Researcher: The target is a PD-(D/E)XK nuclease domain-containing protein from an unclassified Marinitoga, possibly just one domain: KRYGLVKKYILDYPNLEVKNSFSKLILEANYGLKEDELEIVNEIYIKIAENDIKGLIEEIKKIISAIPYNLHKKEEKYYHSLIFTIIASAGIDVKAEELTNLGRSDLVIDFDERIYLFEIKVDKSAIDAINQIKEKKYYEKYKGKEIYIIGINIDSEKRNIDDYIIEKI

The starting binder is this nanobody: QVKLQESGGGLVQPGESLTLSCAVSVRDFRDTILGWYRQAPGKQREMVASIFPFGYTNYLDSVKGRFTVSRDNTKNTVKLQMNSLKPEDTAIYYCNAFVFQRGGNGDYWGQGTQVTVSS

Numbering each chain sequentially, how does it sit?

Modeller: All structures and binding effects here are computed, not measured. In CDR1, Asp28, Arg30 and Asp31 meet target Lys95, Ala96 and Glu97. In CDR2, Phe52, Pro53, Phe54 and Tyr56 cover the target helix carrying Ser81 and Phe84. CDR3 reaches target Tyr13, Phe22, Ile26 and Ala88.

Researcher: What about serine in place of Gly104 and phenylalanine in place of Asn105?

Modeller: Gly104 grazes target Lys19, while Asn105 rests against it and hydrogen-bonds to target Ser23. Predicted binding is about the same, so the starting design stays. The serine finds no steady partner, and the phenylalanine meets target Tyr13, Lys19 and Phe22, perhaps just offsetting the lost bond.

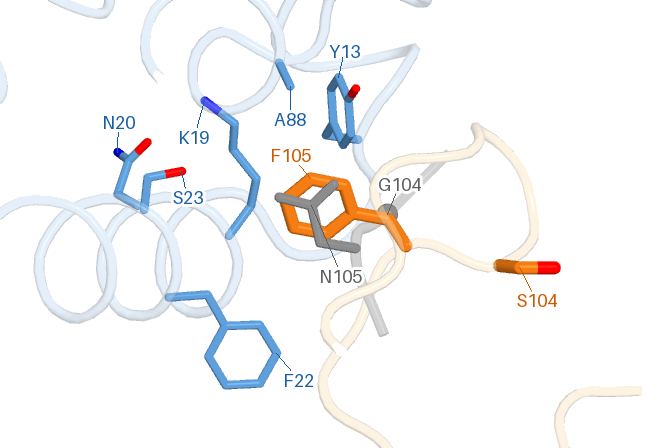
Phenylalanine in place of Asn105 and serine in place of Gly104 near target Lys19 and Phe22, with old side chains gray, new ones orange and target residues blue. Only one of the repeated predictions is pictured each time, with dashes for its possible hydrogen bonds; a bond that most other predictions lack is treated as absent in the text.

Researcher: And asparagine in place of Ser50, with tyrosine in place of Phe54?

Modeller: Ser50 hydrogen-bonds to target Asn30, and Phe54 lies among target residues including His80, Phe84 and Asp106. The pair is expected to help and becomes the current lead. Asn50 keeps the bond, and Tyr54 adds one to the target's Asp106 backbone, though either swap could be responsible.

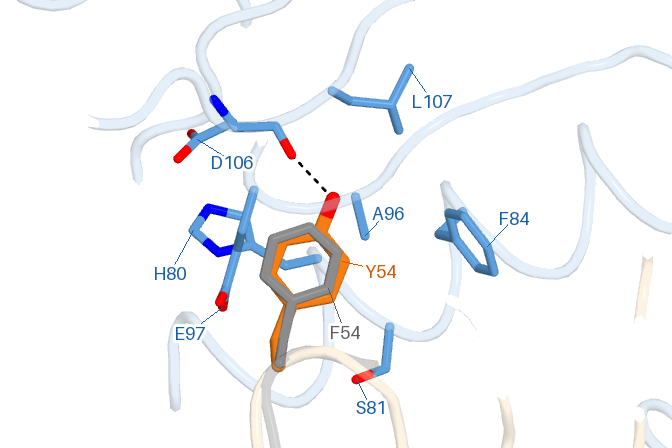
Tyrosine in place of Phe54, near target His80, Phe84 and Asp106.

Researcher: Alanine in place of Pro53?

Modeller: The proline leans on target Phe84. Predicted binding is far weaker, and no reliable binding position emerges. Proline's rigid ring may hold CDR2 in shape.

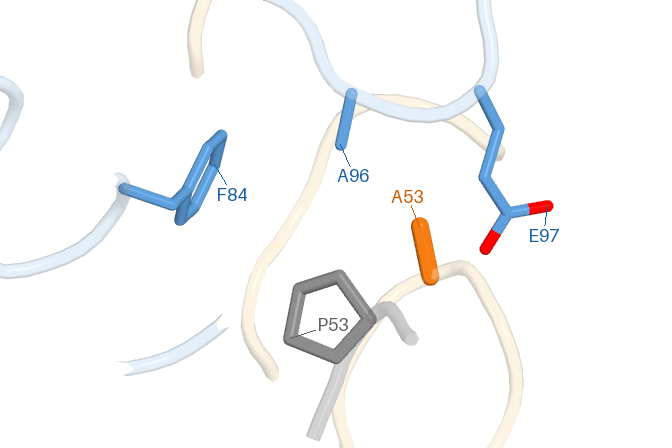
Alanine in place of Pro53, near target Phe84 and Ala96.

Researcher: Valine in place of Phe100, with phenylalanine in place of Asn105 again?

Modeller: Phe100 touches target Phe84 and Ala88, while Asn105 now only brushes target Lys19 and Phe22. This round is expected to enhance affinity, and both swaps carry forward. Val100 keeps those contacts, and Phe105 settles against target Ile26, Phe84, Thr85, Ala88 and Ser89. The smaller valine may admit the ring to a largely hydrophobic patch it missed before.

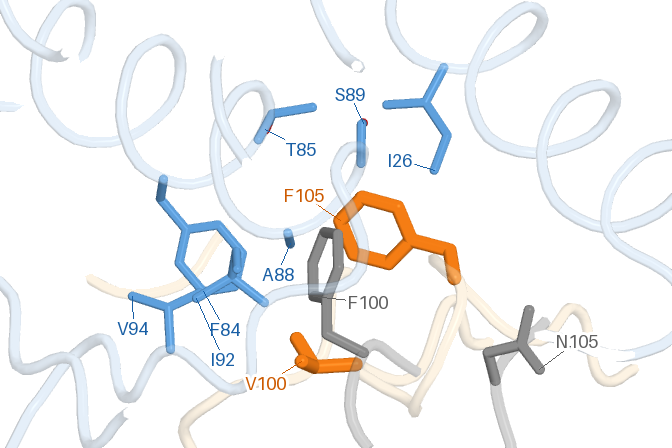
Valine in place of Phe100 and phenylalanine in place of Asn105 near target Ile26 and Phe84, with the old binder overlaid on the new pose.

Researcher: Tyrosine in place of both Asp31 and Phe98?

Modeller: Asp31 forms a salt bridge with target Lys95 and a hydrogen bond to the neighbouring Ala96 backbone. Phe98 touches target Ile26. The predicted effect is strongly negative, with no dependable pose. Tyrosine may be too bulky at 31, but the swaps cannot be separated.

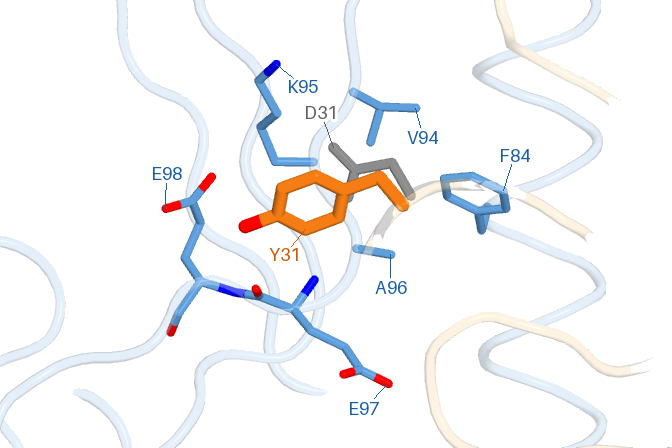
Tyrosine in place of Asp31, overlaid on the earlier pose near target Lys95 and Ala96.

Researcher: Asparagine in place of Asp31, with lysine in place of Asn58?

Modeller: Asp31 holds that same target loop, and Asn58 skims target Asn30. Together the swaps are predicted to be very harmful. The binder cannot be placed with confidence, so contacts offer no explanation.

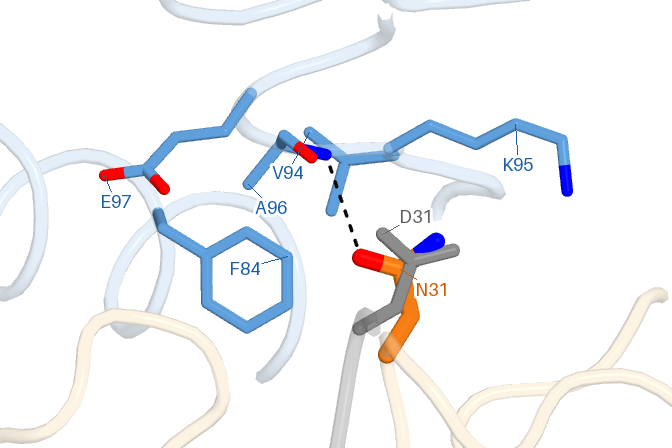
Asparagine in place of Asp31, near target Lys95 and Ala96.

Researcher: What does tryptophan in place of Tyr54 do?

Modeller: Tyr54 touches target His80, Ala96 and Glu97 and bonds to the Asp106 backbone. The swap is expected to hurt badly. Tryptophan bonds instead to target Lys77 and Ser81, and the binder shifts, pulling Pro53 off target Phe84. The larger ring probably cannot fit the original arrangement.

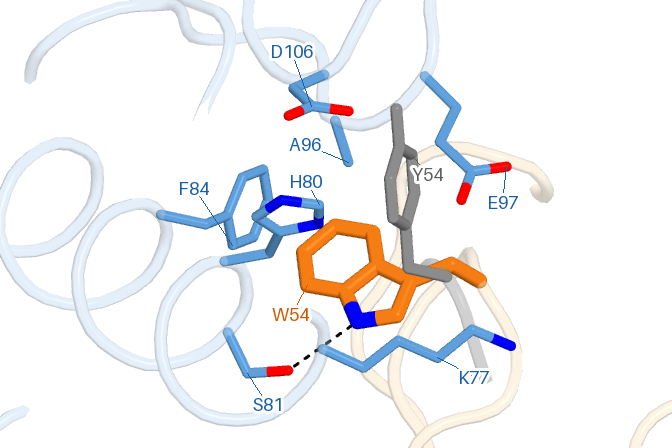
Tryptophan in place of Tyr54, near target Lys77, Ser81 and Asp106.

Researcher: Tyrosine in place of Asp31, with histidine in place of Tyr54?

Modeller: The old residues bond to the target backbone at Ala96 and Asp106, respectively. Predicted binding is much weaker, and the pose is uncertain. Disturbing two anchors at once may be the cause.

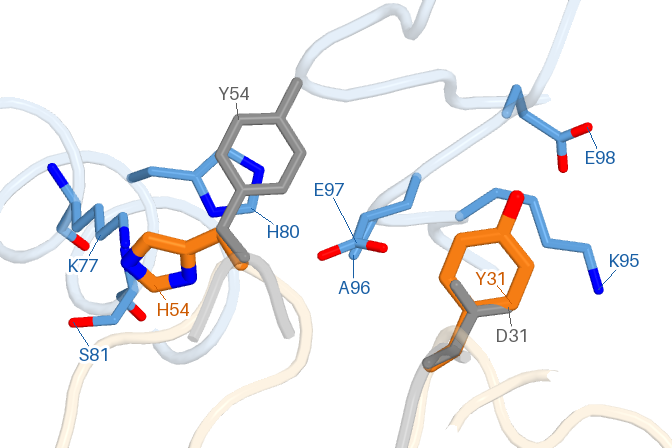
Tyrosine in place of Asp31 and histidine in place of Tyr54, overlaid on the earlier pose near target His80 and Lys95.

Researcher: Lysine in place of Tyr54, with isoleucine in place of Phe98?

Modeller: Tyr54 sits as before, and Phe98 meets target Ile26. This is expected to reduce affinity sharply. Ile98 keeps that contact, while Lys54 gains a salt bridge to target Asp106 but loses the backbone bond and target Ala96. The bridge may not repay the cost of partly burying a charge, though isoleucine could contribute too.

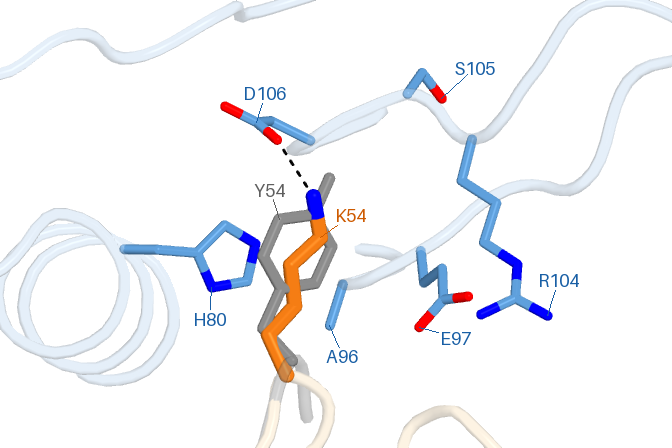
Lysine in place of Tyr54, near target His80, Glu97 and Asp106.

Researcher: How about tyrosine in place of Val100?

Modeller: Valine rests on target Phe84 and Ala88. The predicted effect is negative. Tyrosine reaches target Ile92 and Asp93 instead, the pose shifts, and binder Asp31 loses its backbone bond. There seems to be little room for a ring alongside binder Phe105.

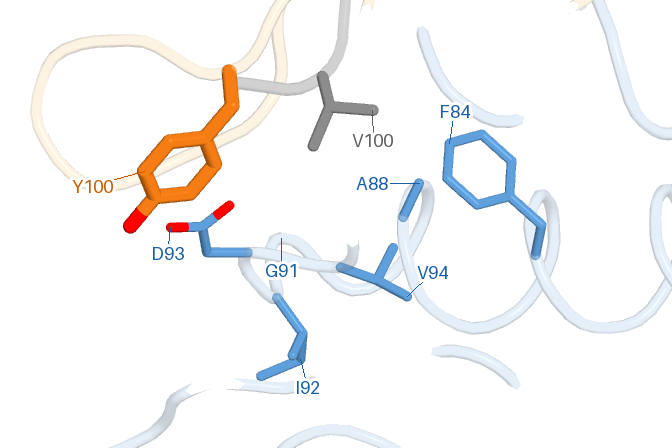
Tyrosine in place of Val100, near target Phe84, Ile92 and Asp93.

Researcher: Leucine in place of Phe98?

Modeller: Phe98 contacts only target Ile26. The swap is predicted to be helpful and joins the current lead. Leucine touches both target Phe22 and Ile26, and binder Gly103 gains a backbone-to-backbone hydrogen bond with target Gly91. A flexible aliphatic side chain may seat CDR3 more snugly.

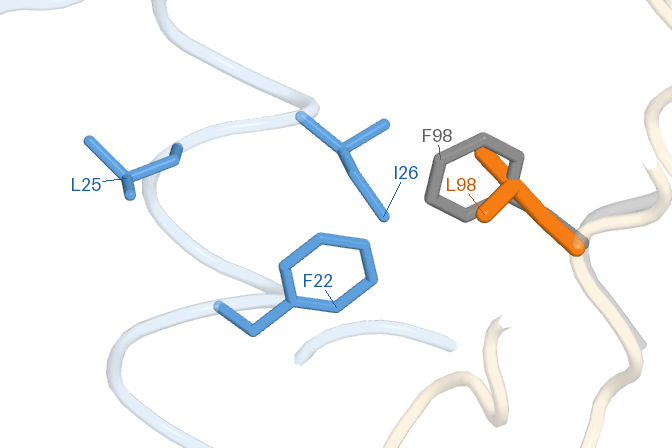
Leucine in place of Phe98, near target Phe22 and Ile26.

Researcher: Leucine in place of Arg30, with glycine in place of Arg102?

Modeller: Arg30 touches target Glu97 but lies near the like-charged target Arg104. Arg102 rests against target Tyr13 and hydrogen-bonds to it. The pair is expected to hurt. Both replacements make only glancing contact, and binder Gly103 loses its bond, suggesting a looser CDR3 tip.

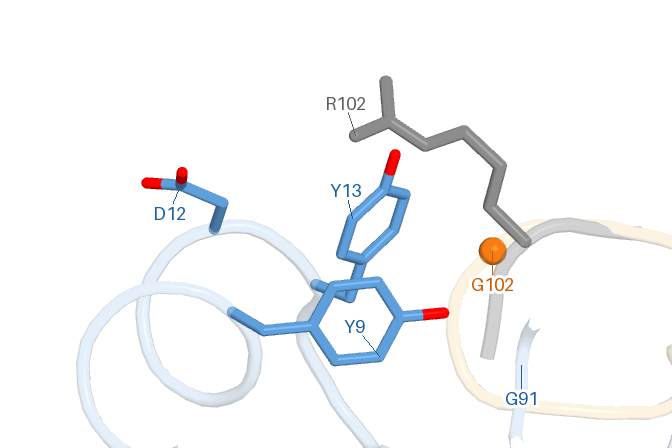
Glycine in place of Arg102, near target Tyr13 and Gly91.

Researcher: Glutamine in place of Asp28, with phenylalanine in place of Gly103?

Modeller: Asp28 pairs with the charge of target Lys95, and Gly103 bonds to target Gly91. Predicted binding is weaker. Phe103 finds target Tyr13, Pro14 and Lys19, but the backbone bond goes, as do the salt bridges from binder positions 28 and 31. Those losses probably outweigh the new packing.

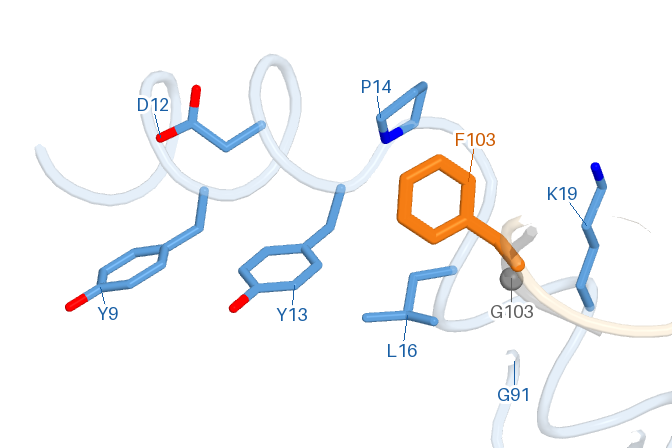
Phenylalanine in place of Gly103, near target Tyr13, Pro14 and Lys19.

Researcher: Serine in place of Asp31?

Modeller: Asp31 touches target Phe84, bridges to Lys95 and bonds to the Ala96 backbone. Predicted binding is stronger, so the current lead takes this swap. Serine gives up Lys95 but keeps the other two contacts, and binder Val100 gains target Asp93. A compact hydrogen-bonding group apparently matters more here than charge.

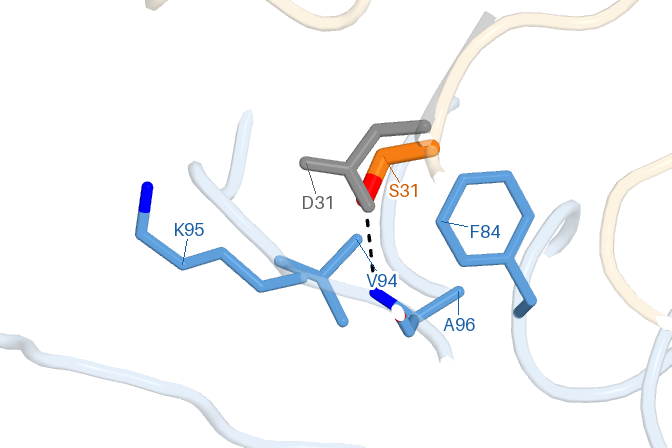
Serine in place of Asp31, near target Phe84, Lys95 and Ala96.

Researcher: And serine in place of Tyr54?

Modeller: Tyr54 now stretches from the target helix at Lys77 to its bond with Asp106. The swap is predicted to be harmless but no gain, so tyrosine stays. Serine hydrogen-bonds to target Ser81 and the Lys77 backbone, which may compensate for the missing ring.

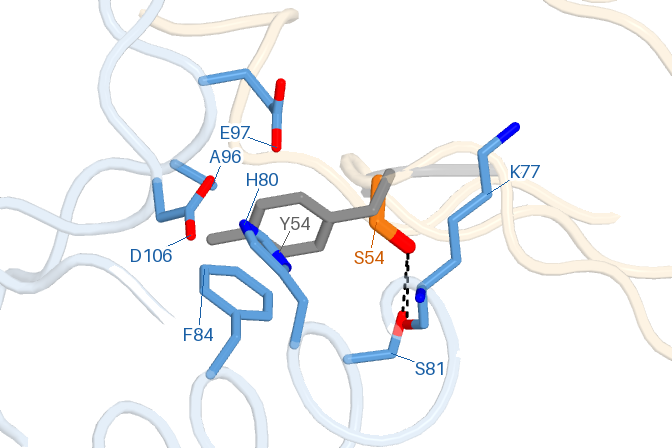
Serine in place of Tyr54, near target Lys77, His80 and Ser81.

Researcher: Isoleucine in place of Arg30?

Modeller: Arg30 now touches target Leu99, still near target Arg104. The predicted effect is neutral, and arginine stays. Isoleucine hardly reaches target Ala96 and Glu97, so lost packing may cancel the relief from repulsion.

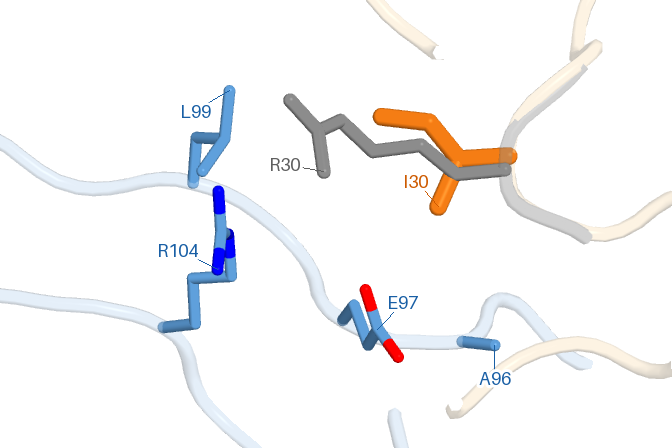
Isoleucine in place of Arg30, near target Leu99 and Arg104.

Researcher: Threonine in place of Ser31?

Modeller: Serine touches target Phe84 and bonds to the Ala96 backbone. The swap is expected to reduce affinity. Threonine contacts target Phe84, Lys95 and Ala96 but loses the bond, perhaps because its extra methyl turns the hydroxyl away.

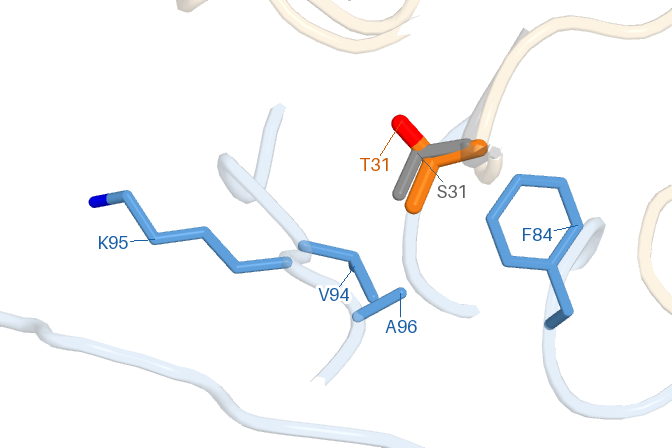
Threonine in place of Ser31, near target Phe84 and Ala96.

Researcher: Which design comes out best?

Modeller: The one carrying Ser31, Asn50, Tyr54, Leu98, Val100 and Phe105. Its predicted binding is far stronger than the starting design's, and its interface is modelled with confidence: QVKLQESGGGLVQPGESLTLSCAVSVRDFRSTILGWYRQAPGKQREMVANIFPYGYTNYLDSVKGRFTVSRDNTKNTVKLQMNSLKPEDTAIYYCNALVVQRGGFGDYWGQGTQVTVSS

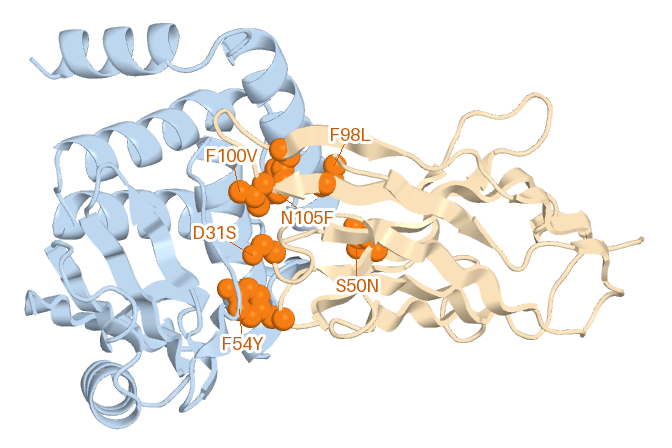
The final complex, with the target pale blue, the binder pale orange and side chains that differ from the start as orange spheres.

Researcher: So what does this target want from a binder?

Modeller: The predictions favor well-fitted hydrophobic side chains over target Phe22, Ile26, Phe84 and Ala88: leucine at binder position 98, and valine at 100 together with phenylalanine at 105. They also favor hydrogen bonds to the target's loop backbones, from a small serine at 31 and from Gly103. In CDR2, Pro53 appears important amid the aromatic contacts of Phe52 and Tyr56, while 54 accepts tyrosine or serine. Binder Asp28 and Arg102 look worth keeping, although neither is changed alone, and position 30 is more forgiving.

They disfavor alanine at 53, tryptophan at 54, tyrosine at 100 and threonine at 31. Tyrosine or asparagine at 31 and lysine or histidine at 54 are also suspect, though only from paired swaps.